The starting design is an 84-residue helical minibinder set against a bacterial protein of the beta-lactamase family.

Target sequence: MKKALTCCALALALTSLSSMAKQDKMAVIDDQIASWVAQHNHSGAAIIIVKDDKPIFEKYYGGYTSQTEVHIASAGKWLAAATIASLVDDGVLSWDDPVRKWLPAFTDSKGDATLRQLFSHTSGYPDYQPANKPEDHYQTLTESVAHILPLPSVNPPGTTFNYGGLAMQVAGRMAEVASGKSWESLFQEHIAQPLGMTHTGFTPVSEEQGFSPMLAGGARTTLADYRRFLQMVAHNGQFEGRRILSTAAITMMQSDQLQGAKILPGAVNRYVQDVRGQARNDIYGLGEWREQVDNQGRPLLISSPGWAGSYPWIDKTNNSYGVILAKVNLSVAHKTGFNSFYAGPQLIPAIREALATQ

Starting binder: MDPEEIIFILREYAGSFTDPEEYNLMAQFLFEYERFKVNFNFDFELFKEAYEKLKKIYEEKGDEDSEVLKEMIEILFDEVKKER

Here is the predicted structure of the unmutated complex.
């Protein structure tokens, strides 16, 4: 009995050593996320990492599951861009369409901005939410755009990069006019339903029909749903044998869309410099960041972080993708100096190291 | 805290509001703040009204997140007052 336990202990020790080395690499990621939730900087979290089409790491914290619905803030910009890209694939829109083509009331320089510039943060639009009438609590995109129309352009279209959300409301309305369908119907029909994303939508503060979706920050989703979206993007627009987006659409979304625009001052505008240590001018595509590029400017790491802690990414260097869904506890993060917007992105080096030992 | 970071947080956080009055007051507050920053038809009285109503809401709620939101809008409000 002692000798049999010693032989089993040795075999278990050798197996455990191999498992410990592998788990030690992933344990860094696990420990960090667990610590953020244990310290109450996040109320909960869910993560999945997929390499070579295989889930390598999947874990839940603070009572989250794969079906927990999370407000994802700016992580929804990627979903909005994909919806527009589907309409471009169908010939309903062009990325080069000026705003005035579909919204002729825009007679000033805002009307000269293109759909691509609205989704690359280069339109020169101001970035604030107009409206203060009590009866306008949850606006349609028609009403949202009516409030944007009288505002001045901040800069000429195509001249500056300034991360924001107001321009995407205008793009959403262009899509509604061009298609004759509501934004939510376009998203559901073109993206969510074909991917089986049954818990994802651009619901405004209210679920009442006809209220304006917030394209840049109003989406809600689950880990299971966002993973399906990332799988489609990682496979160049294909999902389970179906074409959702063309390869041209995926390539366009991932390409340099600043096109020489000057990056304005601002913490969020410096995101790539802050998380990757590189001062570049090719930092954004359509609804997604170009966090890293190769020496020829081809995308290596692309993402759409949200301020609340959600972080979806695709890493072409190791054929992987992943998503963190999380919700920051505002008061705790404020007291501790925790920056939820950078939390997920700063895990990438450790994730790469862990995957390299596969 | 940097005013640019506060604006980013408030815009992103407002998407989670479930109270229509809070949502509209925050939108009005951020709207007038941005009009101040771009020097376009800024209305201080609307800005002040939104600030004071939001402050009252957060004082009545009294939870820790509301205290942080109150501090954030106060920083922006004080910046505008100082620079006027």
């Amino acid at each position: 009995m002692k000798k049999a336990l010693t032989c089993c202990a040795l075999a278990l020790a050798l197996t455990s050593l191999s498992s410990m080395a592998k788990q030690d690499k992933m344990a860094v990621i696990d420990d960090q996320i667990a610590s953020w939730v244990a310290q109450h900087n996040h109320s909960g979290a869910a993560i999945i990492i997929v390499k070579d089409d295989k889930p390598i790491f999947e874990k839940y914290y603070g009572g989250y599951t794969s079906q927990t619905e999370v407000h994802i803030a700016s992580a929804g910009k990627w979903l909005a861009a994909a919806t527009i890209a589907s309409l471009v694939d169908d010939g309903v829109l062009s990325w080069d369409d000026p705003v005035r083509k579909w919204l002729p009331a825009f007679t000033d320089s805002k009307g000269d901005a293109t759909l691509r510039q609205l989704f690359s943060h280069t339109s020169g639009y101001p970035d604030y939410q107009p409206a203060n009438k009590p009866e306008d609590h949850y606006q349609t995109l028609t009403e949202s755009v009516a409030h944007i129309l009288p505002l001045p352009s901040v800069n000429p279209p195509g001249t500056t990069f300034n991360y924001g959300g107001l321009a995407m409301q205008v793009a959403g309305r262009m899509a509604e006019v061009a298609s004759g369908k509501s934004w939510e119907s376009l998203f559901q029909e073109h993206i969510a339903q074909p991917l089986g994303m049954t818990h994802t939508g651009f619901t405004p503060v209210s679920e009442e029909q006809g209220f304006s979706p917030m394209l840049a920050g109003g989406a809600r989703t689950t880990l299971a749903d966002y993973r399906r979206f990332l799988q489609m993007v990682a496979h160049n627009g294909q999902f389970e044998g179906r074409r959702i987006l063309s390869t041209a659409a995926i390539t366009m979304m991932q390409s340099d869309q600043l096109q020489g625009a000057k990056i304005l001052p601002g913490a969020v505008n410096r995101y790539v410099q802050d998380v990757r240590g590189q001062a570049r001018n090719d930092i954004y595509g359509l609804g997604e960041w170009r966090e890293q590029v190769d020496n020829q400017g081809r995308p290596l790491l692309i993402s759409s972080p949200g301020w609340a802690g959600s972080y979806p990414w695709i890493d072409k260097t190791n054929n992987s993708y992943g998503v963190i869904l999380a919700k920051v506890n505002l008061s705790v993060a404020h007291k501790t100096g925790f920056n939820s917007f950078y939390a997920g992105p700063q895990l990438i080096p450790a994730i790469r190291e862990a995957l390299a030992t596969q | 805290m940097d005013p640019e970071e506060i604006i980013f947080i408030l815009r992103e956080y407002a998407g989670s509001f479930t109270d229509p009055e809070e949502y509209n007051l925050m939108a009005q507050f951020l709207f007038e703040y941005e009009r101040f920053k771009v020097n376009f038809n800024f209305d201080f009285e609307l800005f002040k009204e939104a600030y004071e109503k939001l402050k009252k809401i957060y004082e009545e709620k009294g939870d820790e997140d509301s205290e942080v939101l109150k501090e954030m809008i106060e920083i922006l409000f004080d910046e505008v007052k100082k620079e006027r």

Binder helix 1 lies along target Ser74, Val268 and Trp307. Helix 2 follows the target loop running from Tyr128 to His137, and helix 4 rests on target Leu330, Ser331 and His334. All structures and binding effects here are predicted by a model, and none is an experimental finding. Each mutant is compared with its parent, the best design up to that point.

The first mutant changes binder aspartate 65 to arginine and glutamate 71 to tyrosine, both in helix 4. Asp65 touches target Leu330 and hydrogen-bonds to Ser331, while Glu71 hydrogen-bonds to target His334. Computed binding goes down. The model cannot place the mutant reliably; losing the acidic hydrogen-bond acceptors may matter, but neither substitution is tested alone.

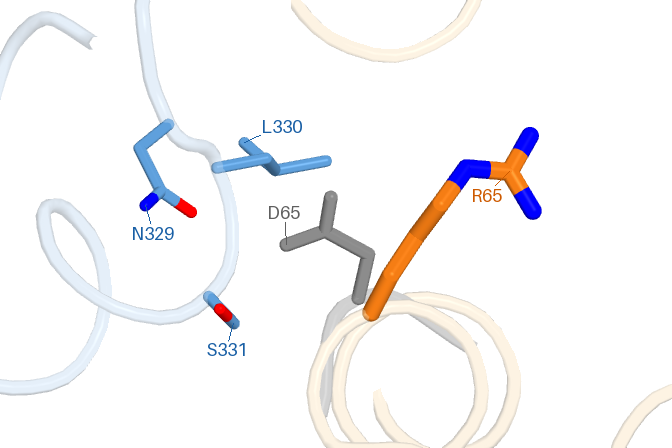
Aspartate 65 to arginine near target Leu330 and Ser331, with the old side chain gray, the new one orange and target residues blue. Throughout, dashed lines are the polar contacts of just the one model drawn; the discussion ignores those that don't recur across predictions.

Next, binder glutamate 5 goes to aspartate and leucine 69 to methionine. Glu5, in helix 1, has no lasting target contact; Leu69, in helix 4, leans on target Leu330. The pair is disfavored by the calculation. No dependable complex emerges, though Leu69, being at the interface, is the likelier source of the loss.

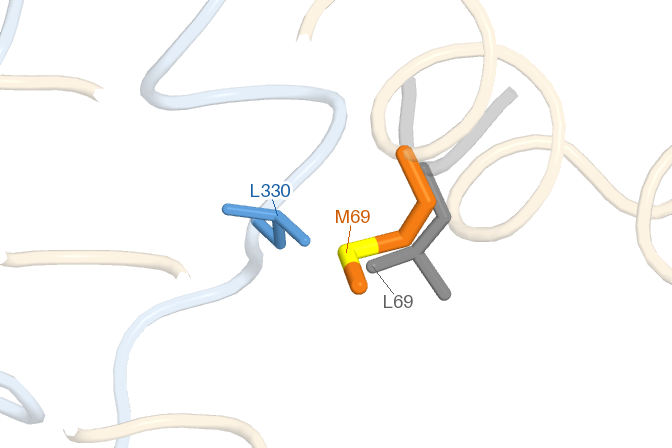
Leucine 69 to methionine beside target Leu330.

In binder helix 2, asparagine 24 to glutamine lengthens a side chain that meets target His137. This mutant comes out behind in the prediction. Its placement is uncertain, so contacts cannot explain the cost of one extra methylene.

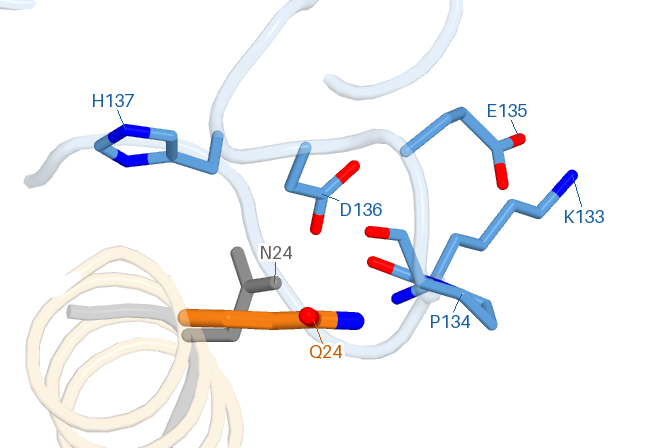
Asparagine 24 to glutamine by target Pro134, Asp136 and His137.

Binder valine 68 to methionine alters a helix 4 residue nestled against target Leu330, Ser331 and His334. The substitution is expected to reduce affinity. The new contacts are unresolved, but a long, flexible chain may fit here less well than compact valine.

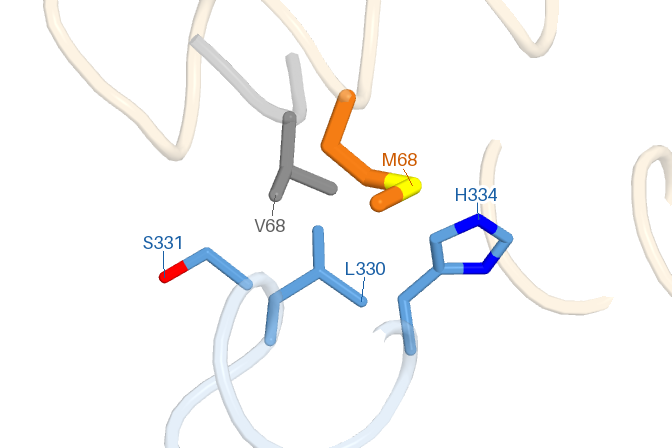
Valine 68 to methionine among target Leu330, Ser331 and His334.

Binder serine 16 to phenylalanine replaces a small helix 1 residue touching target His71. Computed binding goes up, and this mutant becomes the parent. Phe16 keeps His71 and also reaches target Ala308 and Lys327, probably covering surface that serine leaves bare.

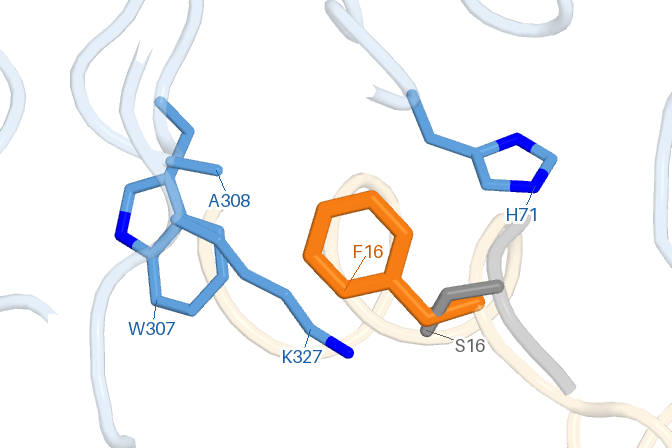
Serine 16 to phenylalanine with target His71, Trp307, Ala308 and Lys327.

Also in binder helix 1, phenylalanine 8 goes to aspartate. The original ring sits against target Val268, Trp307 and Phe341. By the model, the mutant is far less likely to bind. It finds no reliable docked position, plausibly because a short, charged group is costly to bury against nonpolar side chains.

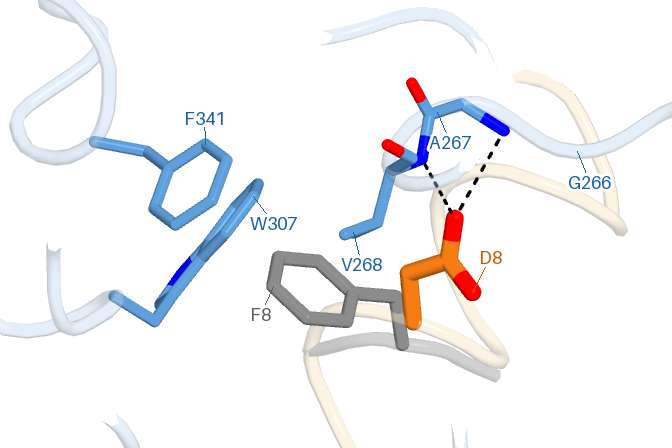
Phenylalanine 8 to aspartate facing target Val268, Trp307 and Phe341.

Binder glutamate 12 to lysine reverses the charge of a helix 1 residue that hydrogen-bonds to target Ser74 and lies against Trp307. The calculation strongly disfavors it. No trustworthy arrangement results. Charged lysine cannot accept a hydrogen bond as glutamate does, and nearby target Lys77 may repel it.

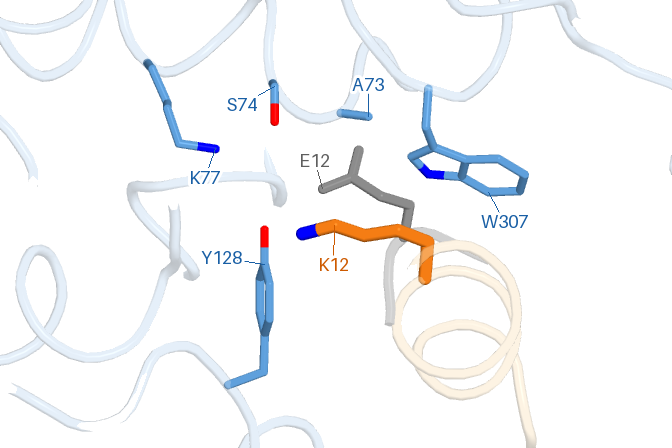
Glutamate 12 to lysine near target Ser74, Lys77 and Trp307.

Another mutant combines binder phenylalanine 8 to valine with glutamate 34 to glutamine. Phe8 contacts target Val268, Trp307 and Phe341, and Glu34, in helix 2, contacts target Tyr128. The prediction puts it behind the parent. Its geometry is unsettled; valine may be too small for the nonpolar patch, although Gln34 could contribute.

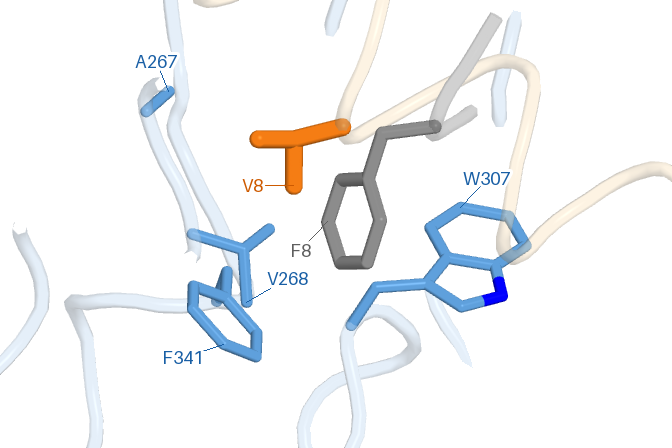
Phenylalanine 8 to valine beside target Val268, Trp307 and Phe341.

Binder tyrosine 13 to phenylalanine comes with glutamine 28 to histidine. Tyr13, in helix 1, rests on target Trp307 and Leu330; Gln28, in helix 2, meets target Ala131. Computed binding is about unchanged, and the parent stays. Phe13 keeps both partners, while His28 only grazes target Pro130 and Ala131. The ring at position 13 seems to matter more than its hydroxyl, though the two substitutions could offset each other.

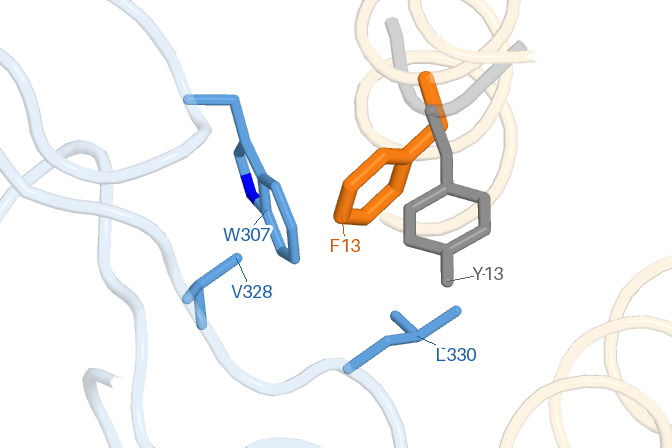
Tyrosine 13 to phenylalanine against target Trp307 and Leu330.

Binder glycine 15 to tyrosine adds a side chain where helix 1 only brushes target His71. This mutant comes out far ahead in the prediction and becomes the parent, retaining Phe16. Tyr15 lies against target Met214 and Gly217. The ring likely fills vacant space along that loop, and replacing glycine may also steady the helix.

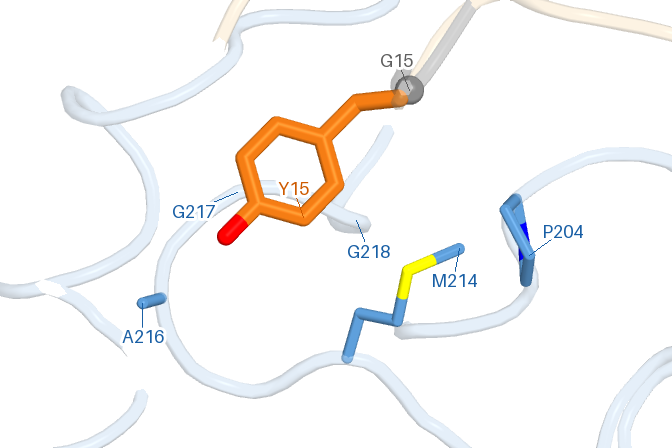
Glycine 15 to tyrosine by target Met214, Ala216 and Gly217.

At the same binder position, tyrosine 15 to lysine exchanges the ring on target Met214 and Gly217 for a flexible, charged chain. Computed binding drops sharply. Lys15 holds Met214 but loses Gly217, and binder Tyr23 replaces Pro20 against target His137. Length alone is apparently insufficient; a broad, uncharged ring seems to suit this surface.

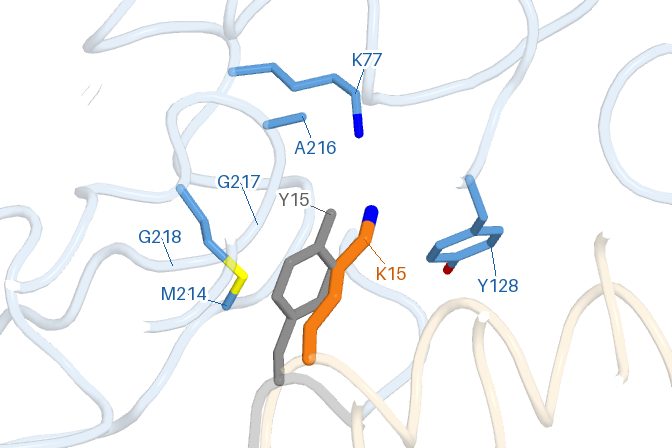
Tyrosine 15 to lysine near target Lys77, Met214 and Gly217.

Binder glutamate 12 to arginine revisits the hydrogen bond to target Ser74 and the contact with Trp307. It is expected to reduce affinity greatly. As with lysine, the model settles on no clear complex, suggesting that this site prefers an acidic acceptor to a positive charge.

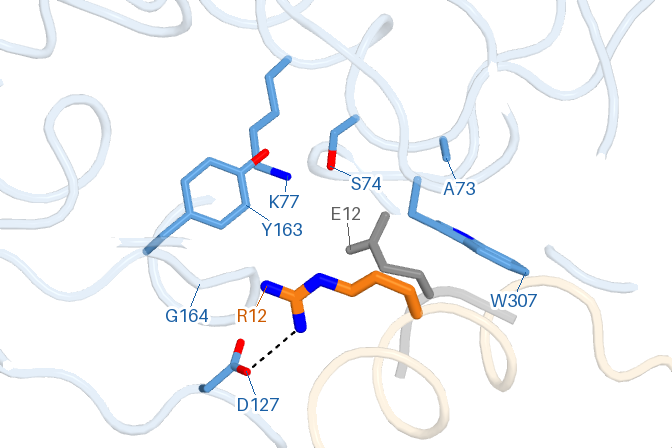
Glutamate 12 to arginine among target Ser74, Lys77, Tyr163 and Trp307.

In binder helix 2, alanine 27 goes to glutamine and phenylalanine 31 to tyrosine. Ala27 scarcely reaches target Gln129, while Phe31 contacts target Tyr128, Gln129, Pro130 and Leu151. The calculation strongly favors the pair, and both join the parent. Gln27 hydrogen-bonds to the Gln129 backbone, and Tyr31 keeps the ring's partners except Gln129. Binder Arg11 loses its packing against target Asp127, as does binder Phe40 against target Pro152. The new hydrogen bond is a plausible source of the gain, but the two substitutions cannot be separated.

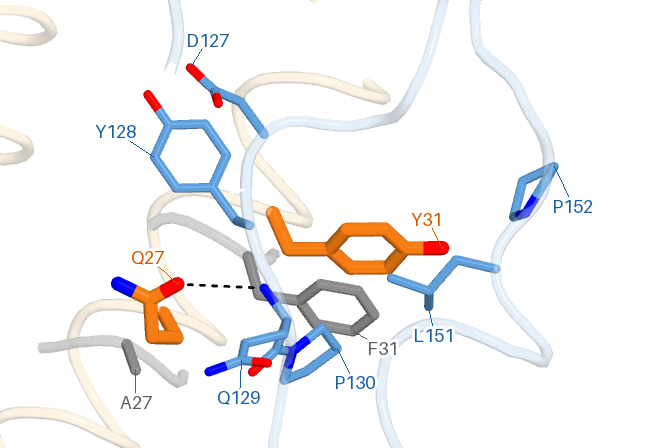
Alanine 27 to glutamine and phenylalanine 31 to tyrosine with target Tyr128, Gln129, Pro130 and Leu151.

Binder phenylalanine 8 to isoleucine is paired with arginine 35 to phenylalanine. Phe8 still covers target Val268, Trp307 and Phe341; Arg35, in helix 2, has no consistent partner on the target. The mutant is much less likely to bind, by the model. Ile8 touches target Ala267, Val268 and Trp307 but misses Phe341, and Phe35 reaches target Pro152 and Val154. Elsewhere, binder Met1 meets target His334 and binder Glu12 bonds to the Trp307 backbone, while binder Arg11 and Phe16 leave target Tyr128 and Trp307, respectively. Losing the Phe8 ring probably outweighs the added contacts, consistent with the other mutants there, though Phe35 may share responsibility.

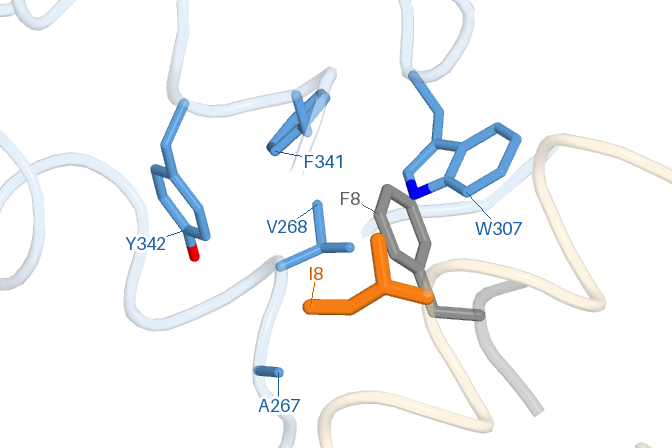
Phenylalanine 8 to isoleucine beside target Ala267, Val268, Trp307 and Phe341.

The best design overall carries serine 16 to phenylalanine, glycine 15 to tyrosine, alanine 27 to glutamine and phenylalanine 31 to tyrosine. It comes out far ahead of the start in the prediction, with a confidently modelled interface.

Final binder: MDPEEIIFILREYAYFFTDPEEYNLMQQFLYEYERFKVNFNFDFELFKEAYEKLKKIYEEKGDEDSEVLKEMIEILFDEVKKER

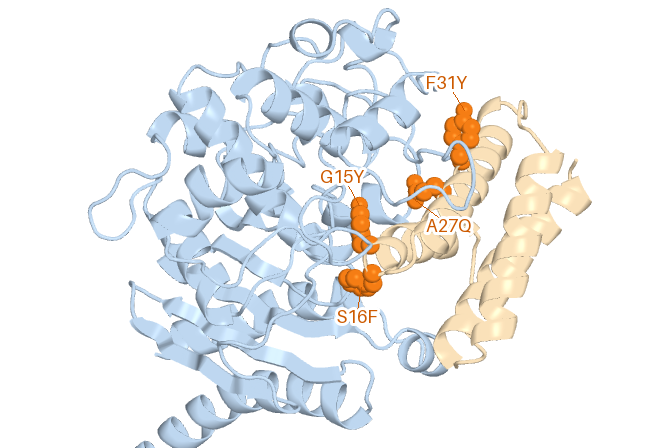
The whole final complex, with the target pale blue, the binder pale orange and the substituted side chains as orange spheres.

Against this target, the predictions favor a binder whose helix 1 surrounds an acidic residue with aromatic rings. Glu12 hydrogen-bonds to target Ser74, while Phe8 covers target Val268, Trp307 and Phe341. A ring at binder position 13 meets Trp307 and Leu330, Tyr15 lies along the target's Met214 loop, and Phe16 spans target His71 to Lys327. On helix 2, they favor Gln27 and Tyr31 together, offering a hydrogen-bonding amide and a ring to the target's Tyr128 to Pro130 stretch, with Asn24 retained. On helix 4, they prefer the original aliphatic Val68 and Leu69, flanked by acidic Asp65 and Glu71. The changes to avoid most, by the model, are a positive charge at binder position 12, lysine at 15 and loss of the ring at 8.